# Reading a minibinder interface on a molybdopterin synthase sulfur carrier subunit

The surface covered by this binder is a largely hydrophobic patch of strands and loops, with charged residues around its rim and a proline-rich tail along one side. It belongs to the molybdopterin synthase sulfur carrier subunit from Planctomycetales. All structures and changes in binding described here come from computation, and none from experiment.

The target sequence is: MNVEVKLFAVAKQLSGTESISVELPADATVEELREAISEQHAELRDITARAMIAINAEYVNNKASVPADSEIALIPPVSGG

The starting design, an 86-residue minibinder, is: SPDFSWVESLMNGSPEDQKRYLPLFVEQIEAFKAARDRDSVLMMIRIGLVSKSFSPENKAAARAGLEKIFGREELERLIREARALR

This is the structural model for those sequences.
């Protein structure tokens, strides 16, 4: 399945776009989403592990499943301001 | 990479973890404000104040911290905008 991930903060700057498309297997976890982002969008690899992920405006742990029609946000923290 | 380990703990979602790391959550919103990153401010406000992520007590504490940063009038406007996000 393909999911759209909206990018925030430095992720938007590194990617040069407001969102990315990520290919996932069915029933993928948030951890697998982080791995897929890192593999398919190498410019985001260094920030993805510690970025907040929100699904439908709820932050989620790495073991949560990613629903196919989710609103997904990747929000890395500001480093140093 | 220890600087952001609190994000994983916050993402586990317990009221106790929320309370422990709430100051860092508010600090990140203040940092996004200082960076003029309004989209990130709005998304973080949606997560912290609009969604079901935080307990009612932790929402009240986050709101109080954010009122000191933005003032009441601007925070109410930000909350309205965050509620309207898609």
């Amino acid at each position: 399945m393909n999911v759209e991930v909206k990018l925030f903060a430095v992720a938007k700057q590194l990617s040069g776009t407001e969102s990315i498309s990520v290919e996932l297997p069915a029933d993928a976890t948030v951890e697998e989403l982080r791995e897929a982002i890192s593999e398919q969008h190498a410019e985001l690899r260094d920030i993805t592990a510690r970025a907040m992920i929100a699904i439908n405006a709820e932050y989620v742990n790495n073991k949560a499943s990613v629903p196919a029609d989710s609103e997904i946000a990747l929000i890395p923290p500001v480093s140093g301001g | 990479s220890p600087d952001f380990s609190w994000v994983e703990s916050l993402m586990n979602g317990s009221p106790e973890d929320q309370k422990r790391y709430l100051p860092l959550f508010v600090e990140q919103i203040e940092a996004f404000k200082a960076a003029r990153d309004r989209d990130s401010v709005l998304m973080m406000i949606r997560i912290g104040l609009v969604s079901k992520s935080f307990s009612p007590e932790n929402k009240a504490a986050a709101r109080a911290g954010l009122e000191k940063i933005f003032g009441r009038e601007e925070l109410e406007r930000l909350i309205r905008e965050a509620r309207a996000l898609r």

At the start, the binder's first helix lies against target Met52 and Tyr59. Its second meets the tail at Pro77 and Val78, and its third crosses Phe8, Ile75 and Ala54. Each step alters one binder residue in the best design so far.

## Step 1. p.Val7Ala

Binder Val7, in the first helix, rests on target Met52. What happens when p.Val7Ala trims it to a methyl group?

The change is predicted to be neutral, and the starting design stays. Ala7 still reaches Met52, and binder Phe4 moves from target Arg50 onto Ala51 and Met52, perhaps making up for the lost bulk. Backbone hydrogen bonds from binder Leu10 and Lys52 disappear at no evident net cost.

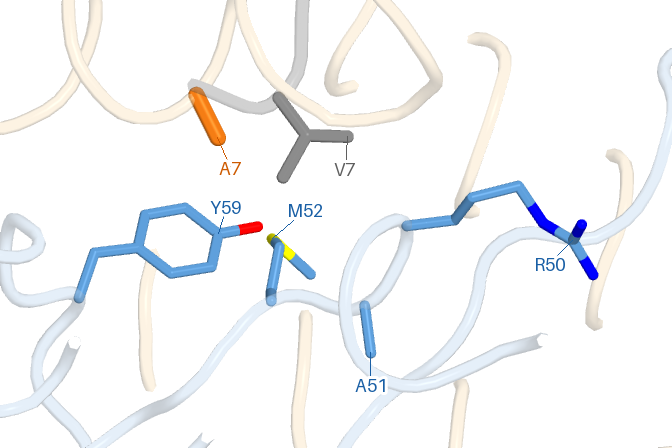
The p.Val7Ala site near target Arg50, Ala51, Met52 and Tyr59, with the old side chain in gray, the new one in orange and target residues in blue. Here and below, any dashes link polar atoms that lie close in one sampled model; the description keeps to bonds found in a majority of the models.

## Step 2. p.Gln28Met

In the second helix, binder Gln28 lies against target Pro77 and hydrogen-bonds to the backbone of Val78. How does the similarly sized side chain of p.Gln28Met fare?

It is predicted to be strongly deleterious. Met28 keeps the Pro77 contact but cannot replace the amide's hydrogen bond. The same backbone bonds vanish as in step 1, where their loss was tolerated, so the missing bond to Val78 is the likelier cause.

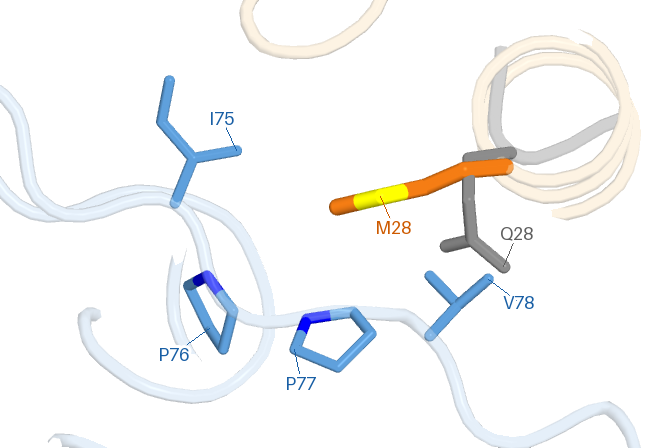
The p.Gln28Met change beside target Ile75, Pro76, Pro77 and Val78.

## Step 3. p.Lys52Gln

Binder Lys52 sits in a loop and forms a backbone hydrogen bond with target Glu58. Does it matter if p.Lys52Gln removes its positive charge?

The predicted effect is neutral, so Lys52 is retained. Gln52 makes the same bond, which suggests that the main chain does the work here.

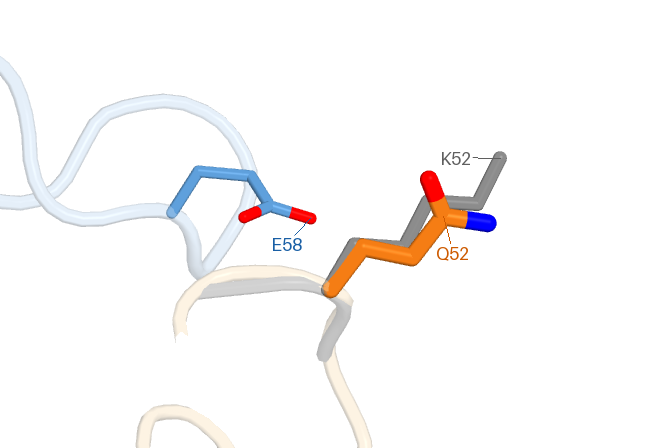
The p.Lys52Gln change next to target Glu58.

## Step 4. p.Arg46Glu

From the third helix, binder Arg46 touches target Ala57 and forms a salt bridge with Glu71. What follows from reversing the charge with p.Arg46Glu?

The reversal is predicted to be severely deleterious, and the binder can no longer be placed reliably on the target. A carboxylate facing Glu71 would presumably turn attraction into repulsion.

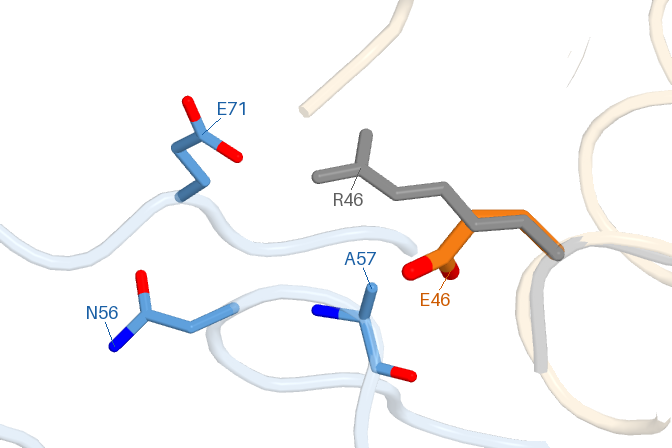
The p.Arg46Glu variant laid onto the earlier design's pose, with target Asn56, Ala57 and Glu71.

## Step 5. p.Asn12Leu

Binder Asn12, in the first helix, only grazes target Asn61. What does a hydrophobic side chain do here, in p.Asn12Leu?

This change is predicted to be strongly beneficial, and the variant becomes the best design so far. Leu12 packs against both Tyr59 and Asn61, and covering the aromatic ring with a nonpolar group probably explains part of the gain. The pose also shifts: binder Pro2 meets target Pro77 and Ser79, and Asp3 replaces Phe4 against Arg50, while Leu10 leaves Tyr59.

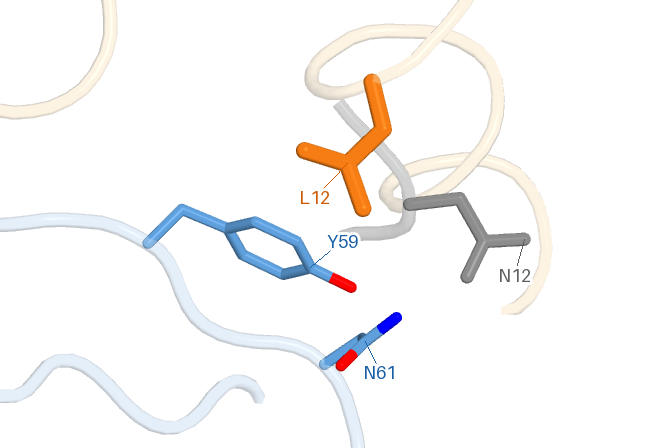
The p.Asn12Leu change with target Tyr59 and Asn61.

## Step 6. p.Met43Ala

Binder Met43 extends from the third helix onto target Phe8 and Ile75. What is the effect of shortening it with p.Met43Ala?

A strongly deleterious result is predicted. Ala43 makes no consistent contact with the target, and the binder adopts a different pose. The long nonpolar side chain seems to anchor the helix across a gap that a methyl group cannot span.

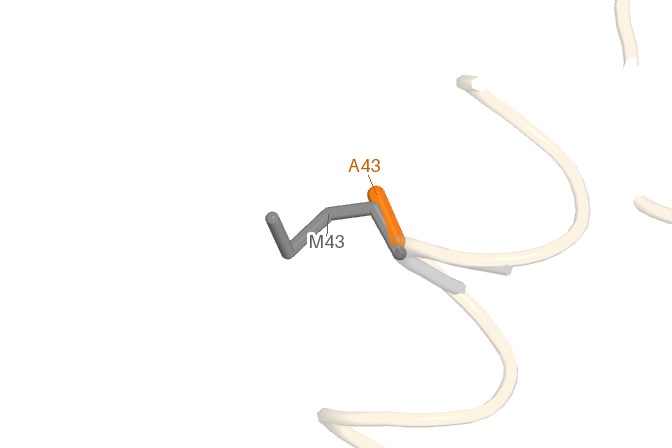
The p.Met43Ala site, with the old binder laid onto the new pose and no target residue close enough to be drawn.

## Step 7. p.Asp39Tyr

One helical turn earlier, binder Asp39 touches target Phe8 and pairs with the charge of Lys12. How does an aromatic ring compare, in p.Asp39Tyr?

The swap is predicted to be highly deleterious, leaving no trustworthy pose. Tyrosine cannot form the salt bridge, and its ring may be too large for the space beside Phe8. This step cannot separate those explanations.

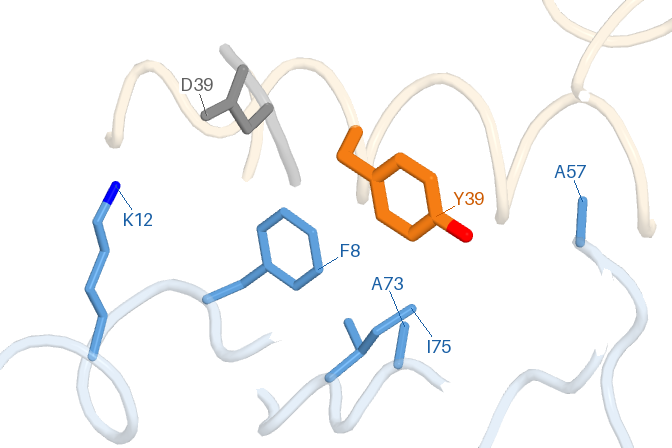
The p.Asp39Tyr change with target Phe8, Lys12, Ala57, Ala73 and Ile75.

## Step 8. p.Asp3Ile

In the N-terminal loop, binder Asp3 now lies against target Arg50. What comes of making it branched and nonpolar with p.Asp3Ile?

The prediction is strongly deleterious. Ile3 contacts Pro77 and Gly80 instead of Arg50. Binder Pro2 loses its hold on the tail, and Glu8 loses a hydrogen bond to target Asn61. Fresh contacts, including binder Glu8 against target Tyr59, apparently do not make up for the rearrangement.

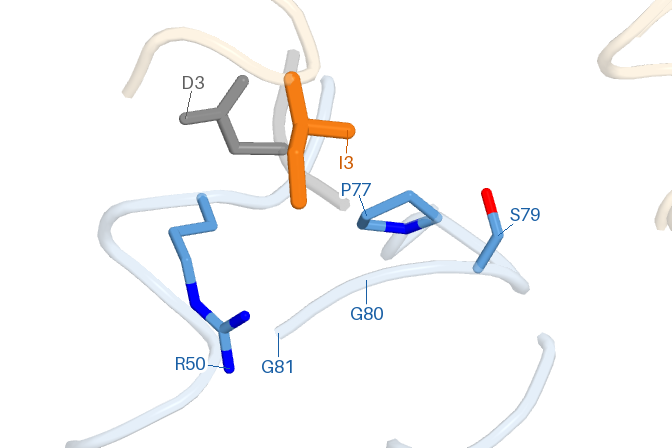
The p.Asp3Ile change with target Arg50, Pro77, Ser79, Gly80 and Gly81.

## Step 9. p.Arg86Leu

The binder's C-terminal residue, Arg86, forms a salt bridge with target Glu71 in the best design so far. What does p.Arg86Leu do to this edge?

It is predicted to be deleterious. Leu86 packs against Asn56, Ala57 and Glu71, but the charge pair is gone, as is one between binder Arg46 and target Glu58. This acidic rim appears to prefer a positive partner to extra packing.

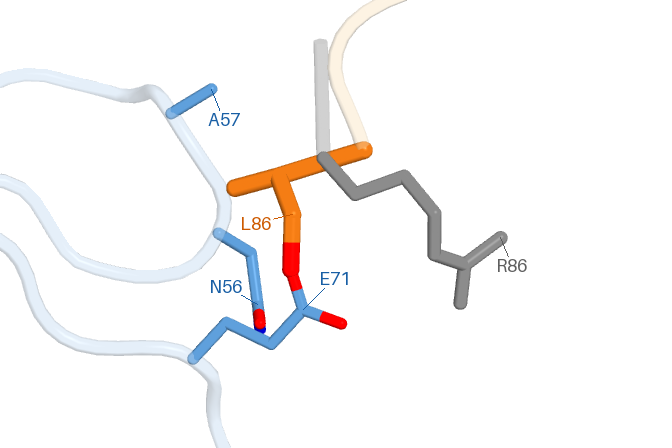
The p.Arg86Leu change beside target Asn56, Ala57 and Glu71.

## Step 10. p.Asp3Val

Back at binder Asp3 and its contact with target Arg50, p.Asp3Val offers a side chain smaller than isoleucine. Does size make a difference?

Valine too is predicted to be strongly deleterious. Val3 settles on Pro77, and again binder Pro2 leaves the tail and Glu8 loses its bond to target Asn61, although binder Phe32 gains target Ala9. Both branched residues seem to draw the loop away from Arg50.

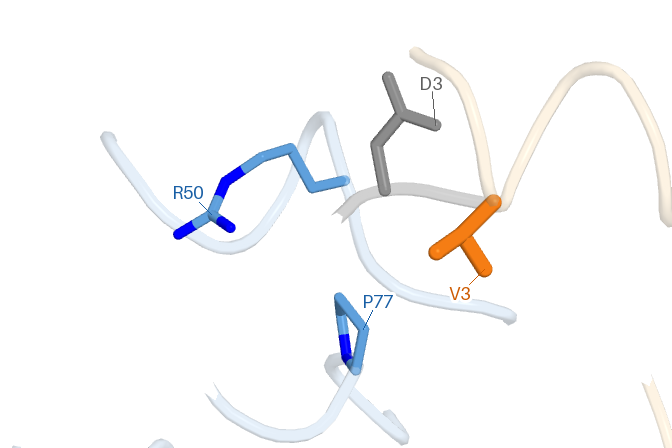
The p.Asp3Val change with target Arg50 and Pro77.

## Step 11. p.Asp3Ala

With p.Asp3Ala, the binder residue facing target Arg50 has neither charge nor branching. Where does that leave the design?

The change is predicted to be deleterious, though less so than the branched replacements. Ala3 has no stable target contact, Pro2 again lets go, and the salt bridge from binder Arg46 to target Glu58 is lost. All three replacements remove a negative charge near Arg50, a plausible shared cost, and the larger ones may add a penalty by redirecting the loop.

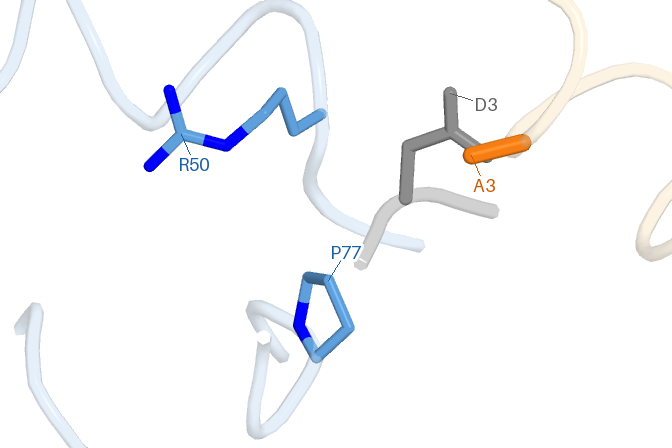
The p.Asp3Ala change near target Arg50 and Pro77.

## Step 12. p.Glu8Gln

Binder Glu8, in the first helix, touches target Asn61 and hydrogen-bonds to it. Is the nearly identical shape of p.Glu8Gln enough?

No: the change is predicted to be strongly deleterious. Gln8 loses Asn61 and merely brushes Tyr59, while the Pro2 contacts and the bridge from binder Arg46 to target Glu58 also go. A carboxylate may be the better hydrogen-bond acceptor here, though that does not readily explain the distant losses.

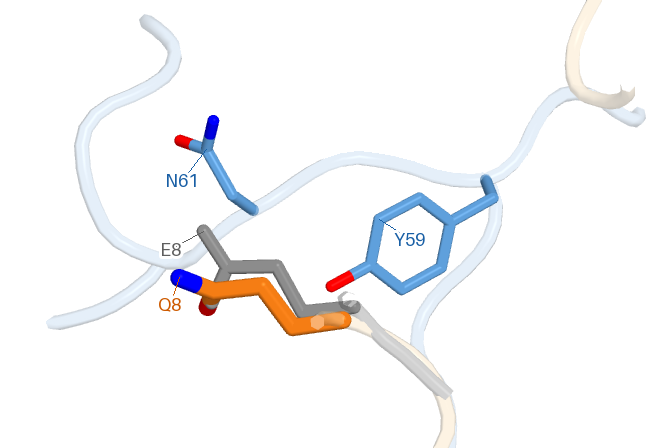
The p.Glu8Gln change with target Tyr59 and Asn61.

## Step 13. p.Met11Phe

Binder Met11, also in the first helix, currently packs against target Tyr59. What happens when p.Met11Phe replaces its flexible chain with a rigid ring?

The ring is predicted to be beneficial, and this variant, which keeps Leu12, is now the best design so far. Phe11 reaches both Met52 and Tyr59, probably filling the hydrophobic space between them more fully. Binder Glu8 gains Tyr59, and Ile47 trades Tyr59 for Ala57. The gain comes despite binder Asp3 leaving target Arg50 and binder Arg46 leaving target Glu58, so neither contact appears indispensable.

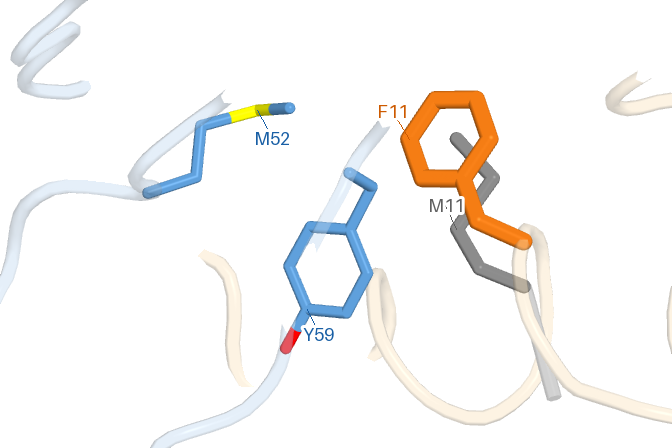
The p.Met11Phe change with target Met52 and Tyr59.

## Step 14. p.Ser51Gly

Binder Ser51, in the loop after the third helix, now only skims target Ala57 and Glu58. What if p.Ser51Gly removes its side chain?

The outcome is predicted to be neutral, and Ser51 stays. Gly51 makes no lasting contact, and binder Ile47 slips off target Met52. The serine probably contributes little in this pose.

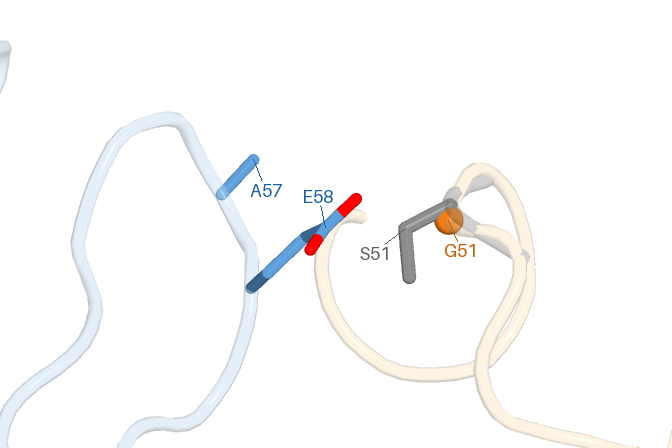
The p.Ser51Gly change beside target Ala57 and Glu58.

## Step 15. p.Pro2Met

Binder Pro2 now rests on Val78 and Ser79 in the target's tail. How does the longer, more flexible side chain of p.Pro2Met do?

It is predicted to be neutral and is not carried forward. Met2 finds no regular partner, so packing here seems dispensable. That also cautions against blaming Pro2's lost contacts for the results at positions 3 and 8.

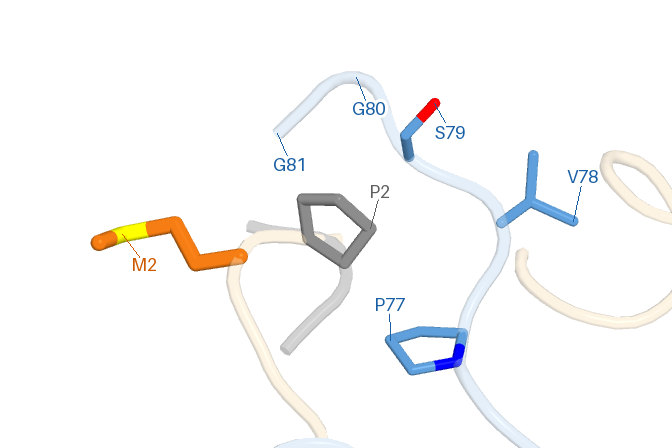
The p.Pro2Met change along target Pro77, Val78, Ser79, Gly80 and Gly81.

## Step 16. p.Met43Glu

Binder Met43 still lies on target Phe8 and Ile75. What does p.Met43Glu show, keeping much of the length while adding a charge?

The change is predicted to be severely deleterious, and no dependable pose emerges. Burying a carboxylate against these nonpolar residues would be costly. Together with the alanine result, this suggests that the position needs both reach and hydrophobicity.

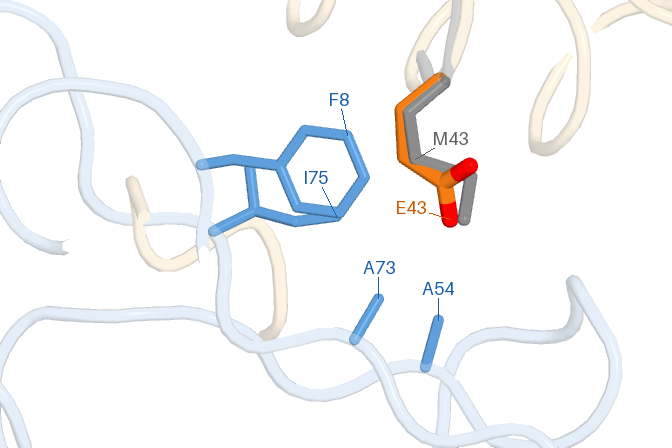
The p.Met43Glu variant laid onto the earlier design's pose, with target Phe8, Ala54, Ala73 and Ile75.

## Step 17. p.Leu12Ala

Binder Leu12 covers target Tyr59 and Asn61. With Phe11 beside it, can the smaller side chain of p.Leu12Ala serve?

Alanine is predicted to be strongly deleterious, with the binder's placement becoming uncertain. Since leucine also outperformed asparagine, the site seems to call for a sizeable nonpolar group.

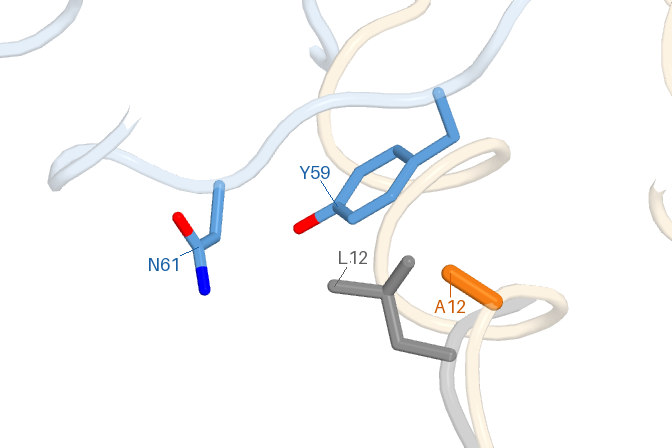
The p.Leu12Ala variant laid onto the earlier design's pose, with target Tyr59 and Asn61.

## Step 18. p.Phe11His

Binder Phe11 spans target Met52 and Tyr59. Is one aromatic ring as good as another in p.Phe11His?

Histidine is predicted to be strongly deleterious. His11 keeps Tyr59 but loses Met52, and binder Glu8 loses its hydrogen bond to target Asn61. The smaller, polar ring likely suits this patch poorly, whereas methionine and phenylalanine both supply nonpolar surface.

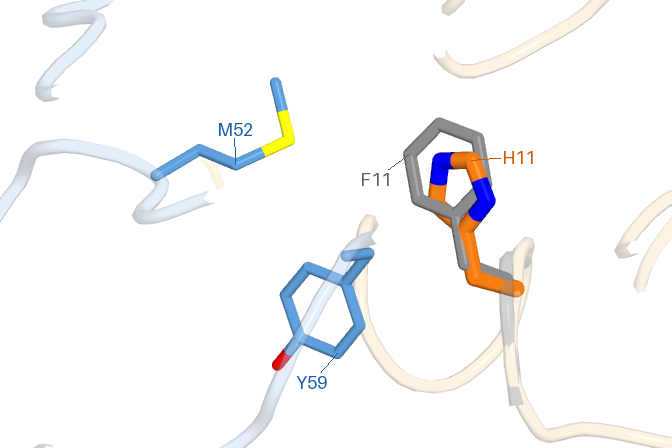
The p.Phe11His change with target Met52 and Tyr59.

## What this target wants from a binder

The best design overall carries p.Met11Phe + p.Asn12Leu. It is predicted to bind far better than the starting design, with a confidently modelled interface.

Its sequence is: SPDFSWVESLFLGSPEDQKRYLPLFVEQIEAFKAARDRDSVLMMIRIGLVSKSFSPENKAAARAGLEKIFGREELERLIREARALR

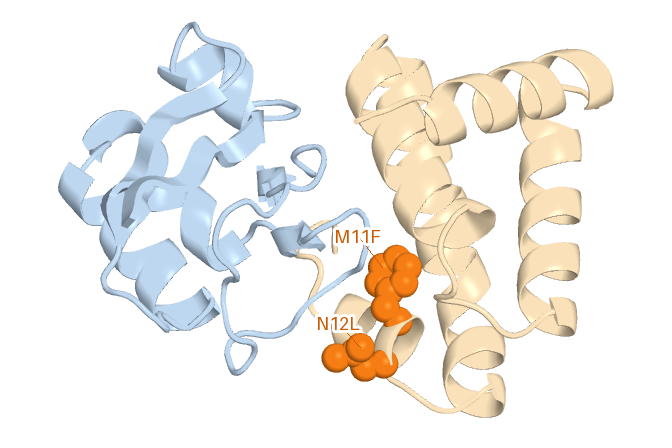
The whole final complex, with the target in pale blue, the binder in pale orange and the side chains that differ from the start as orange spheres.

The predictions favor substantial nonpolar side chains at three binder positions: phenylalanine at 11 against target Met52 and Tyr59, leucine at 12 against Tyr59 and Asn61, and methionine at 43 against Phe8 and Ile75. Binder Phe4, Phe32, Met44 and Ile47 add further hydrophobic packing in the model, though none was varied.

Around that core, they favor complementary polar groups: binder Asp39 opposite target Lys12, Arg46 opposite Glu71, and Glu8 bonded to Asn61. Binder Asp3, Gln28 and Arg86 also outperformed their replacements, although the final model does not retain the contacts that seemed to explain why. Positions 2, 7, 51 and 52 each tolerated the one change tried.

The predictions argue against shrinking the hydrophobic anchors, making them polar, placing an acid opposite Glu71, or trading the rim's polar partners for nonpolar bulk.